Antibody Fv variants against small ribosomal subunit protein uS9

The target was bacterial small ribosomal subunit protein uS9: MTKTGQNQDYTHAVGRRKTAVARVRIINDKSKGLNITVNGKDFKEYFPYFQWQETILAPLKVAGRENITISVRVAGGGQRGQADSVGHGISRALLKTDETLRPNLKKEKLLTRDSRKKERKKPGLKKARKAPQWSKR

The starting Fv, numbered sequentially along each chain, was: VH: QVQLVQSGAEVKKPGASVKVSCKAFGYTFLLYYIHWVRQAPGQGLEWVGWIFMAIAYTNYAQKFQGRVTMTRDTSISTAYMELSRLRSDDTAVYYCARSWSASTGLDIWGQGTMVTVSS VL: DIQMTQSPSSVSASVGDRVTIACRASESVENFLNWYQQRPGKAPQLLIYAASTLQSGVPSRFSGSGSGTDFTLTINSLQPEDFATYYCQQMYKPPATFGGGTKLEIK

The predicted pose of the binder on its target:
């Protein structure tokens, strides 16, 4: 019997970082609010630190998606690598739902396994304020 | 210049709600988090929560869960915090402040909004 | 929740003095530790983030050090405008708790 609803109710992708692998499913865009689960837990329980939560939210920031349900199965590596693989997988799944996201996801380096700079560095170095980012000023 | 400008002071009765606004100027609103931090008279700072502007994702301190709602209107670059079922110990100055990331701190603060709850 | 304990709760010092303020976390916060200055009647202002990185526009007489659970803010050559309350804050794990504050009074 088939199991997962690969039917039109979800989009899936795989994210990777070293030995960590994340199998991501984006479910139905009629979602109310943002709901992300990782291995059966809310993603903030699974990844309890601000920095790892930011990694997971970065592709949603680029896509501007505030109503979305995402289910993730992740294995391998350490938790940092798992967080990176989840962010990578979400980016790839979002791209499948909307190809127009490709330029912005690439610009933020969210489509590669090496995501060292997926959060944009502060312009200058912190420099973000008197001199931030996109800045500027 | 980069700044956050908050709505004016409010006086409320116990049991009411208050909604404080925080309008951003001079930067790309959607790229930042807005945190809400309160300070009771003569007391220290207490973190209420944050909202991630790009997607309206929120994280609230547990003591406020169920009473606080953080929202935003991106068309006017404004964040909101609503606190319901007010009680006298909610009397405080409520600040909004932005952050770029967890590693950079709260670099720009609003001027604060005094909320007084008295019977 | 990670509790942040500041000491001393208040300190009096003279212009030109060196002042040190301590902040202790109940568990490791790595280097995700910020320092703020709050002058009377004003909003807080960021001084230092990531334990030791000086915020743009902050005078070099301010410095931060430490990692893990024990952190220090140092003000070298105290100036009259440094009369304020100082807060630490961890940004490692929600909720982003603040220390209780240290009030610096200038004699």
């Amino acid at each position: 019997m088939t199991k997962t609803g690969q039917n039109q109710d979800y989009t899936h992708a795989v994210g990777r970082r070293k030995t960590a692998v994340a199998r991501v499913r984006i479910i139905n865009d009629k979602s109310k609010g943002l709901n992300i689960t990782v291995n059966g837990k809310d993603f903030k329980e699974y990844f309890p630190y601000f920095q790892w939560q930011e990694t997971i939210l970065a592709p949603l920031k680029v896509a501007g998606r505030e109503n979305i349900t995402i289910s993730v199965r992740v294995a391998g590596g350490g938790q940092r690598g798992q967080a990176d693989s989840v962010g990578h997988g979400i980016s790839r799944a979002l791209l499948k739902t909307d190809e127009t996201l490709r330029p912005n996801l690439k610009k933020e380096k969210l489509l590669t396994r090496d995501s060292r700079k997926k959060e944009r560095k502060k312009p200058g170095l912190k420099k973000a304020r008197k001199a931030p980012q996109w800045s500027k000023r | 210049q980069v700044q956050l400008v908050q709505s004016g002071a409010e006086v409320k009765k116990p049991g009411a709600s208050v909604k404080v606004s925080c309008k951003a100027f001079g930067y790309t609103f959607l790229l930042y988090y807005i945190h809400w931090v309160r300070q009771a008279p003569g007391q220290g700072l207490e973190w209420v929560g944050w909202i991630f502007m790009a997607i309206a994702y929120t994280n609230y301190a547990q003591k406020f869960q169920g009473r606080v709602t953080m929202t935003r209107d991106t068309s006017i670059s404004t964040a909101y915090m609503e606190l319901s079922r007010l009680r006298s110990d909610d009397t405080a100055v409520y600040y909004c402040a932005r952050s770029w990331s967890a590693s950079t701190g709260l670099d720009i603060w609003g001027q604060g909004t005094m909320v007084t709850v008295s019977s | 929740d990670i509790q942040m304990t500041q000491s001393p709760s208040s300190v009096s010092a003279s212009v030109g003095d060196r002042v040190t303020i301590a902040c202790r976390a109940s568990e490791s916060v790595e280097n995700f530790l910020n320092w703020y200055q709050q002058r009377p009647g004003k909003a807080p202002q960021l001084l230092i983030y990531a334990a030791s990185t000086l915020q743009s526009g902050v005078p070099s007489r301010f410095s931060g050090s430490g990692s893990g659970t024990d952190f220090t803010l140092t003000i070298n050559s105290l100036q009259p405008e440094d009369f304020a309350t100082y807060y630490c804050q961890q940004m490692y794990k929600p909720p982003a708790t603040f220390g209780g504050g240290t009030k610096l009074e200038i004699k």

All structures and binding outcomes described here came from computation, not experiment.

Bearing the VL S56E substitution, the binder in the first step was predicted to bind about as strongly as the starting design. VL Ser56, in CDR-L2, had only grazed target Lys126, Lys127 and Lys130. Although its charge complemented these lysines, the glutamate formed no stable contact. The pose shifted, bringing VH Ala102 against target Gln51, and the starting design remained the current lead.

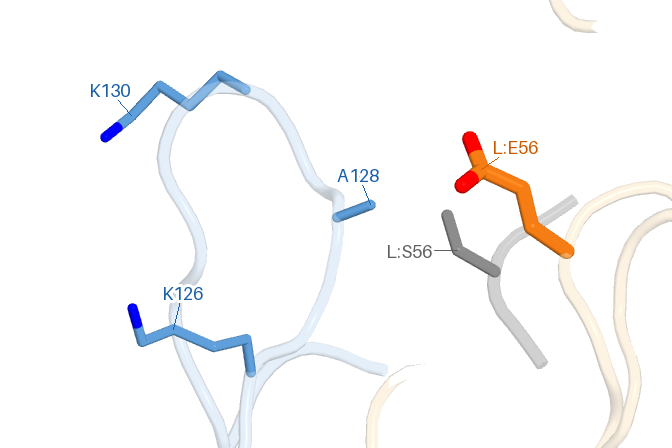
VL S56E is shown near target Lys126, Ala128 and Lys130, with the old side chain gray, the new one orange and target residues blue. Dashes in these pictures mark polar contacts in a single prediction; the text follows the consensus of the predictions, so the two can differ.

For the VL Q55D + S56W variant, expected binding was on par with the current lead's. In CDR-L2, Asp55 formed a salt bridge with target Lys122 where Gln55 had brushed target Arg129, while Trp56 found no consistent partner. The binder moved, separating VH Tyr33 from target Glu54 and VH Ala54 from target Lys61. These losses may have offset the salt bridge, and neither mutation was kept.

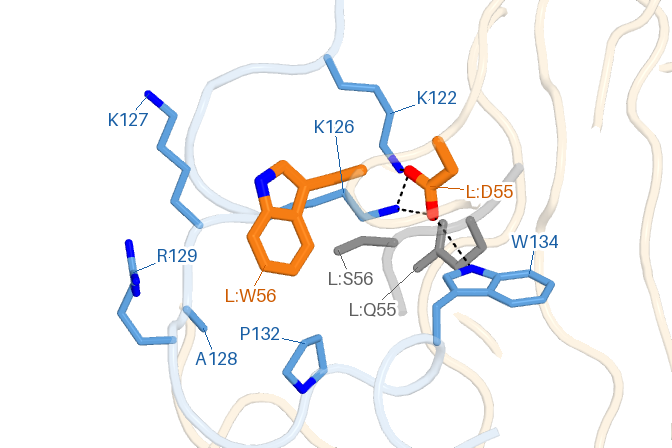
VL Q55D + S56W is shown with target residues including Lys122, Lys126, Lys127 and Arg129.

Given VH L30W, the binder was predicted to bind no differently. Leucine and tryptophan at this CDR-H1 position both made only marginal contact with target Lys61, despite a change in pose. The larger ring apparently had little surface to bury at this edge of the interface, and it was not retained.

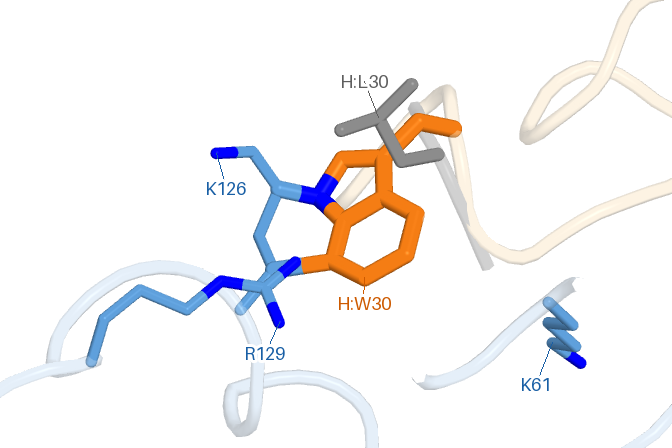
VH L30W is shown with target Lys61, Lys126 and Arg129.

With VH Y57A, the binder was predicted to bind less strongly than the current lead. This CDR-H2 tyrosine had rested against target Leu34, Phe43, Lys44 and Leu57 and hydrogen-bonded to Lys44. No reliable pose was obtained for the variant, but a methyl group could presumably neither cover that largely hydrophobic patch nor replace the polar interaction. The tyrosine stayed.

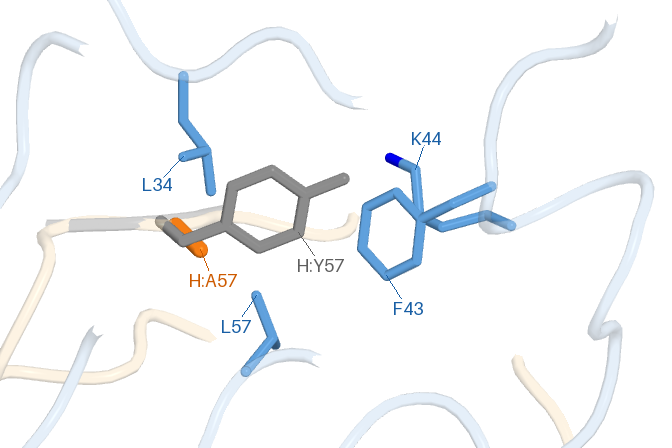
VH Y57A is laid onto the earlier design's pose, beside target Leu34, Phe43, Lys44 and Leu57.

For VH L31I, computed binding was about equal to the current lead's. Leu31 in CDR-H1 had engaged target Lys61 through packing and a backbone hydrogen bond, whereas the β-branched isoleucine only skimmed it. In the altered pose, VH Ile55 reached target Leu34, while VH Tyr33 and Ala54 left target Glu54 and Lys61, respectively. The leucine's contacts therefore appeared dispensable or readily compensated, and the lead was unchanged.

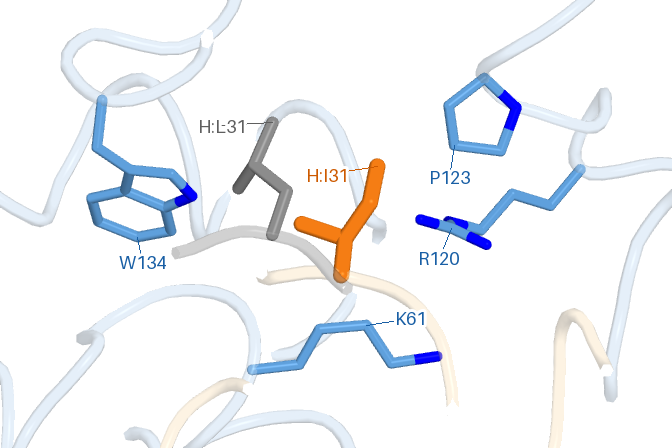
VH L31I is shown with target Lys61, Arg120, Pro123 and Trp134.

When given VL K93M, the binder was expected to bind worse. Lys93 in CDR-L3 had lain against Tyr49 in a target loop, and the variant could not be placed with confidence. Methionine preserves a long, flexible side chain but lacks the charge, so the lysine may have contributed more than nonpolar packing, although the contacts did not establish this. The mutation was dropped.

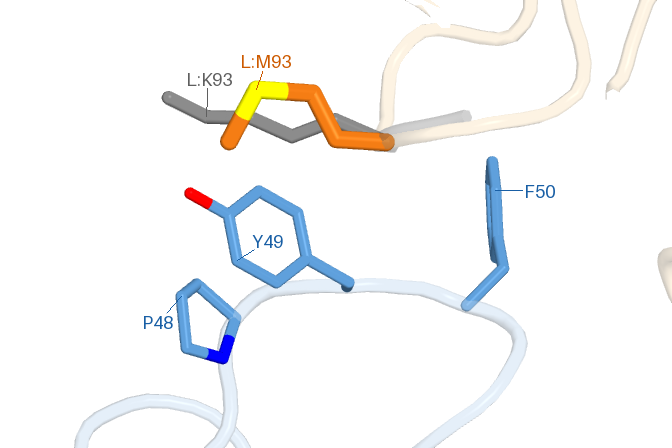
VL K93M is shown with target Pro48, Tyr49 and Phe50.

Bearing VH F52Y + VL P94S, the binder was predicted to bind far more strongly, and it became the current lead. Tyr52 in CDR-H2 sat against target Leu57 and Lys61 as phenylalanine had, and Ser94 in CDR-L3 preserved proline's contact with target Phe50. VH Ile55 gained target Leu57 and lost Glu66, and the backbone hydrogen bond between VH Leu31 and target Lys61 disappeared. These modest changes did not explain so large a gain. Removing proline may have relaxed CDR-L3, but neither mutation was tested alone, so neither could be given the credit.

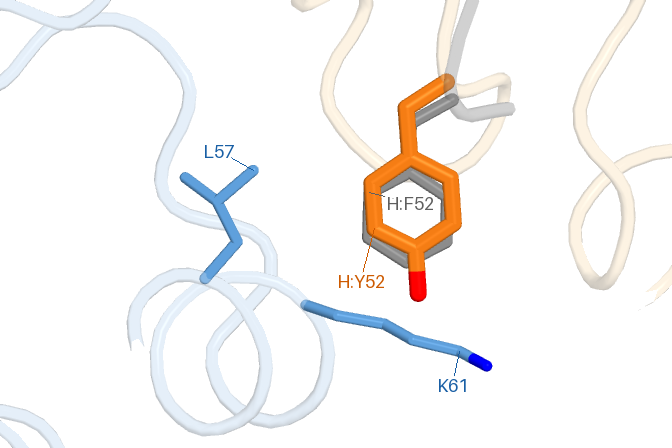
VH F52Y is shown with target Leu57 and Lys61.

For the VH I55W variant, binding was expected to be far weaker than the new lead's. Ile55 in CDR-H2 had fitted against Leu57 and Leu60 on a target helix, a good match for a compact aliphatic side chain. The variant had no dependable pose, and the indole was plausibly too bulky for the site. Isoleucine was retained.

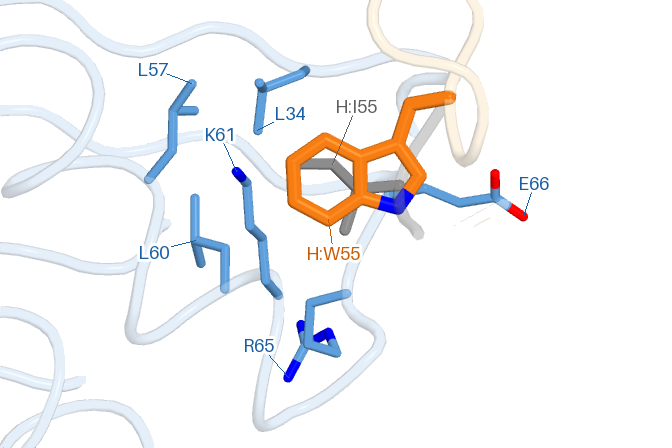
VH I55W is shown with target Leu34, Leu57, Leu60, Lys61, Arg65 and Glu66.

Given VL S94D in the next step, the binder was predicted to bind much worse. Ser94 in CDR-L3 had contacted target Phe50, and the variant's binding geometry was uncertain. Since both proline and serine had been accommodated, the likely difficulty was the cost of burying a negative charge beside an aromatic ring. The lead kept its serine.

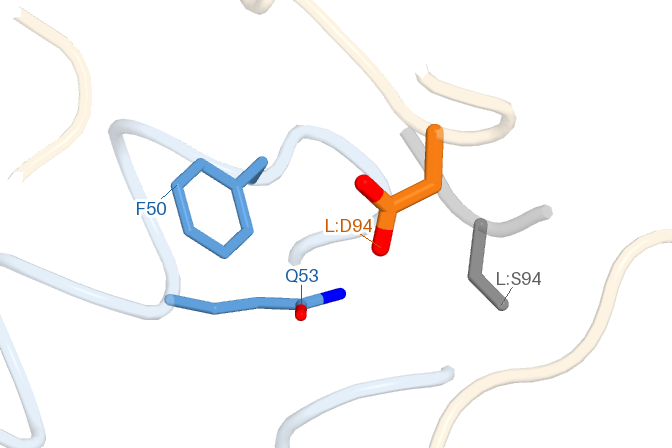
VL S94D is shown with target Phe50 and Gln53.

Carrying VH N59F, the binder was modelled as binding far less strongly. Asn59 in CDR-H2 had made light contact with target Lys44, Phe50 and Gln53, whereas phenylalanine packed against Lys44 alone. The contacts offered no clear reason for the size of the loss, though a small polar residue may have suited this partly polar site better than a large ring. The mutation was discarded.

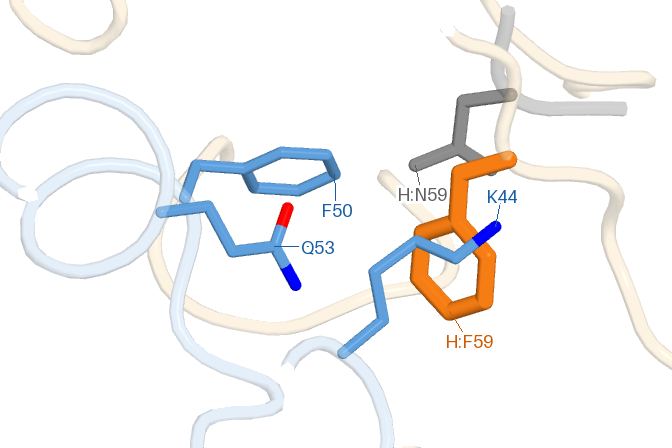
VH N59F is shown with target Lys44, Phe50 and Gln53.

For VH A56G + S101N, predicted binding was comparable to the current lead's. Gly56 in CDR-H2 gave up alanine's faint contact with target Glu66. Asn101 in CDR-H3 brushed target Glu54, as serine had, and also Gln133 and Trp134. A shift in pose took VH Ile55 off target Leu57. Both mutated positions seemed peripheral in this lead, and the pair was not carried forward.

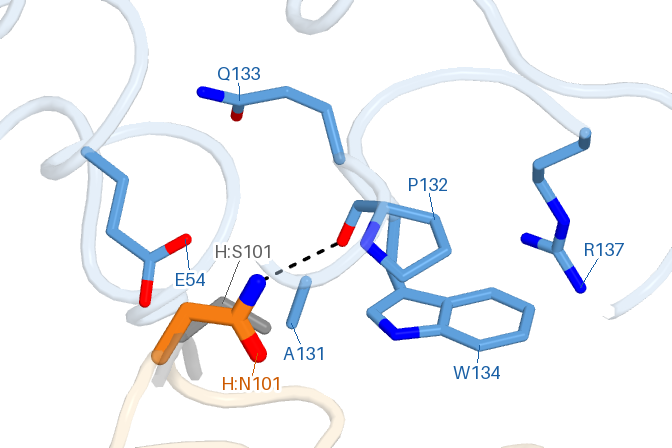
VH S101N is shown with target residues including Glu54, Gln133 and Trp134.

When given VH L31S, the binder was expected to bind better, and it became the current lead. Leu31 in CDR-H1 had by then only a glancing contact with target Lys61, whereas serine made a backbone hydrogen bond to target Arg120. Isoleucine had made no difference in the earlier background, suggesting that a smaller, polar residue helped the loop approach this basic segment of the target.

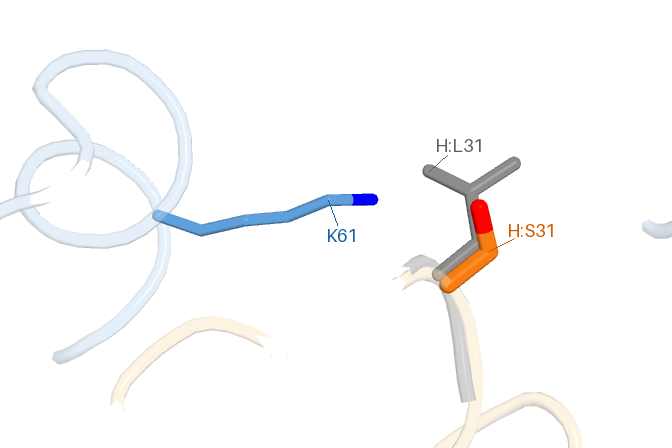
VH L31S is shown with target Lys61.

Bearing VH A102L + D107W, both in CDR-H3, the binder was predicted to bind less strongly. VH Leu102 preserved alanine's packing with target Phe50 and Glu54 and its backbone hydrogen bond to Glu54. VH Trp107, however, lost aspartate's salt bridge with target Lys122 and formed nothing lasting in its place. As the pose changed, VH Ile55 met target Gly64, but VH Trp50, Tyr52 and Ala54 parted from target Phe50, Leu57 and Lys61, respectively. Either the missing charge or the added bulk could have been responsible, and both mutations were set aside.

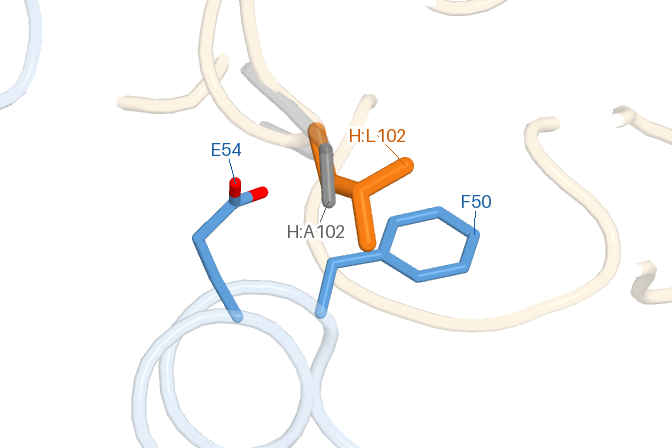
VH A102L is shown with target Phe50 and Glu54.

For the VL F32Q variant, expected binding was level with the current lead's. Phe32 in CDR-L1 had packed against target Gln51, which glutamine scarcely reached, and VH Tyr57 also lost its hydrogen bond to target Lys44. Neither interaction appeared essential, which hinted that VH Tyr57 mattered more for its ring than for that bond. The lead did not change.

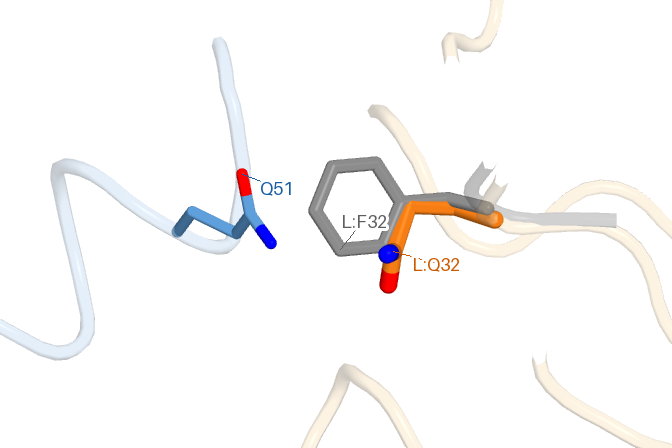
VL F32Q is shown with target Gln51.

Given VH W100Y, the binder was predicted to bind better, and it became the current lead. Trp100 in CDR-H3 had hydrogen-bonded to target Arg120 and lain along Arg120, Lys121, Lys122 and Pro123, yet tyrosine held no persistent contact. In the new pose, VH Tyr33 and Tyr57 gained hydrogen bonds to target Lys61 and Gln53, respectively, and VH Ile55 reached target Gly64. VH Trp47, Tyr52 and Ala54 lost their respective contacts with target Phe50, Leu57 and Lys61. The benefit may thus have been indirect, arising from how the Fv settled on the target's helical surface.

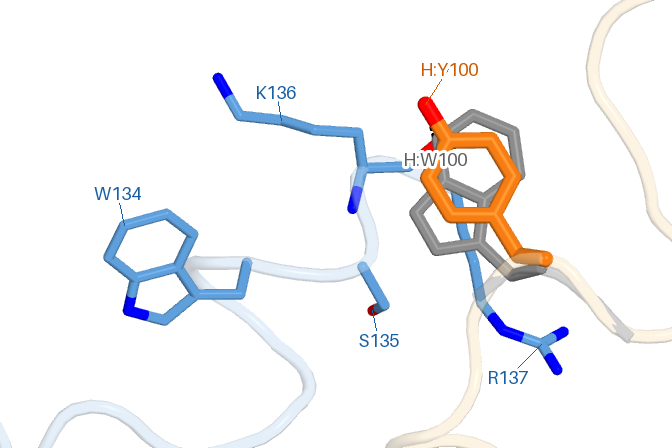
VH W100Y is shown with target Trp134, Ser135, Lys136 and Arg137, with the old binder laid onto the new pose.

With the VH I55Y substitution, the binder was computed to bind far less strongly. Ile55 in CDR-H2 had nestled against target Leu60, Lys61, Gly64 and Arg65. Tyrosine kept target Lys61 and Arg65 but exchanged the others for Leu34 and Glu66. The displaced binder gained a backbone hydrogen bond from VH Thr58 to target Lys44, while losing the bonds from VH Tyr33 to target Glu54 and Lys61 and from VH Tyr57 to target Gln53. As with tryptophan, an aromatic ring seemed too large here, and isoleucine stayed.

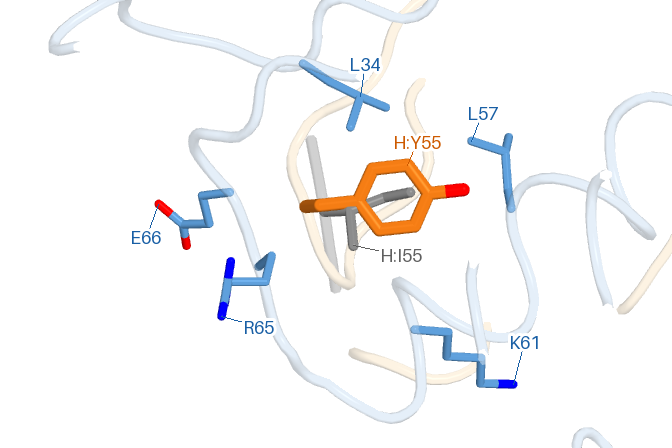
VH I55Y is shown with target Leu34, Leu57, Lys61, Arg65 and Glu66, with the old binder laid onto the new pose.

For VH Y52D + VL N31D, binding was expected to be on par with the current lead's. Asp52 in CDR-H2 kept tyrosine's packing against target Lys61 and added a salt bridge to it, while CDR-L1 position 31 had no stable contact before or after. In a shifted pose, VH Trp47 and Ala54 regained target Phe50 and Lys61, respectively, and VH Ile55 traded target Leu60 for Leu57. VH Tyr33 lost its hydrogen bonds to target Glu54 and Lys61, perhaps cancelling the gains. The pair was not adopted.

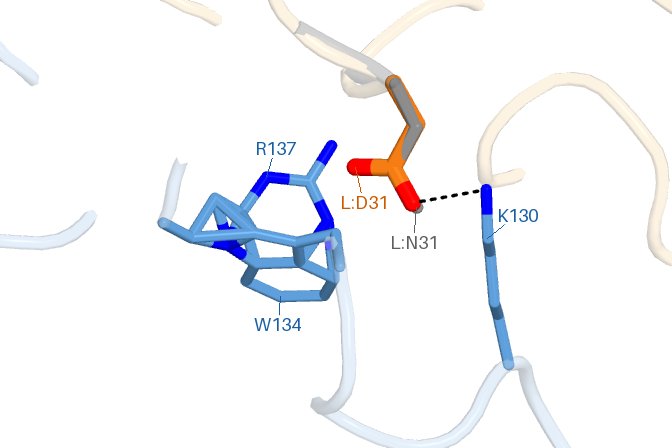
VL N31D is shown with target Lys130, Trp134 and Arg137, with the old binder laid onto the new pose.

The best design overall carried VH L31S + F52Y + W100Y together with VL P94S. Its interface was modelled with confidence, and it was predicted to bind far more strongly than the start. Its sequence was: VH: QVQLVQSGAEVKKPGASVKVSCKAFGYTFLSYYIHWVRQAPGQGLEWVGWIYMAIAYTNYAQKFQGRVTMTRDTSISTAYMELSRLRSDDTAVYYCARSYSASTGLDIWGQGTMVTVSS VL: DIQMTQSPSSVSASVGDRVTIACRASESVENFLNWYQQRPGKAPQLLIYAASTLQSGVPSRFSGSGSGTDFTLTINSLQPEDFATYYCQQMYKSPATFGGGTKLEIK

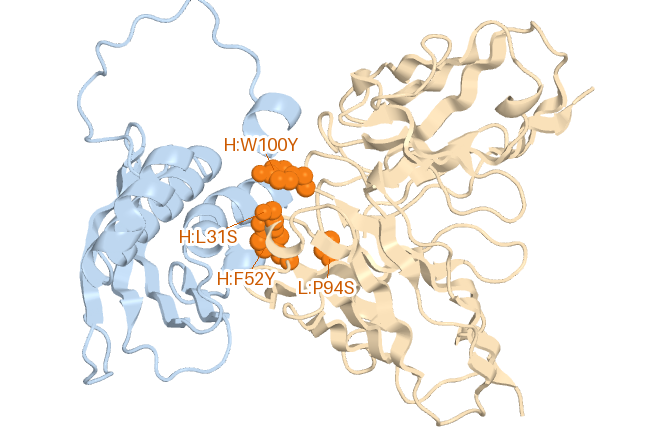
The whole final complex is shown with the target pale blue, the binder pale orange and side chains that differ from the start as orange spheres.

Taken together, the predictions favored a binder that held the target mainly through CDR-H2 and CDR-L3. In VH, they favored tyrosine at 57 to cover target Leu34, Phe43, Lys44 and Leu57, compact aliphatic isoleucine at 55 beside target Leu60, and small polar asparagine at 59. In VL, they favored lysine at 93 against target Tyr49 and a small uncharged residue at 94 against target Phe50. That phenylalanine was also surrounded by VH Trp50 and Ala102 and by VL Met91 and Ala96, with its backbone bonded to VL Tyr92. VH Tyr33 hydrogen-bonded to target Glu54 and Lys61, and VH Arg72 paired with target Glu66, although neither binder residue was varied.

Predicted binding improved with VH Tyr52 and VL Ser94 as a pair, with serine at VH 31, and with tyrosine in place of tryptophan at VH 100. The predictions disfavored aromatic rings at VH 55 or 59, truncation of VH Tyr57, methionine at VL 93, aspartate at VL 94 and the combination VH A102L + D107W. Mutations in CDR-L2 and at VH 30 offered no advantage, and variants that gained a salt bridge while losing contacts elsewhere were expected to bind no better.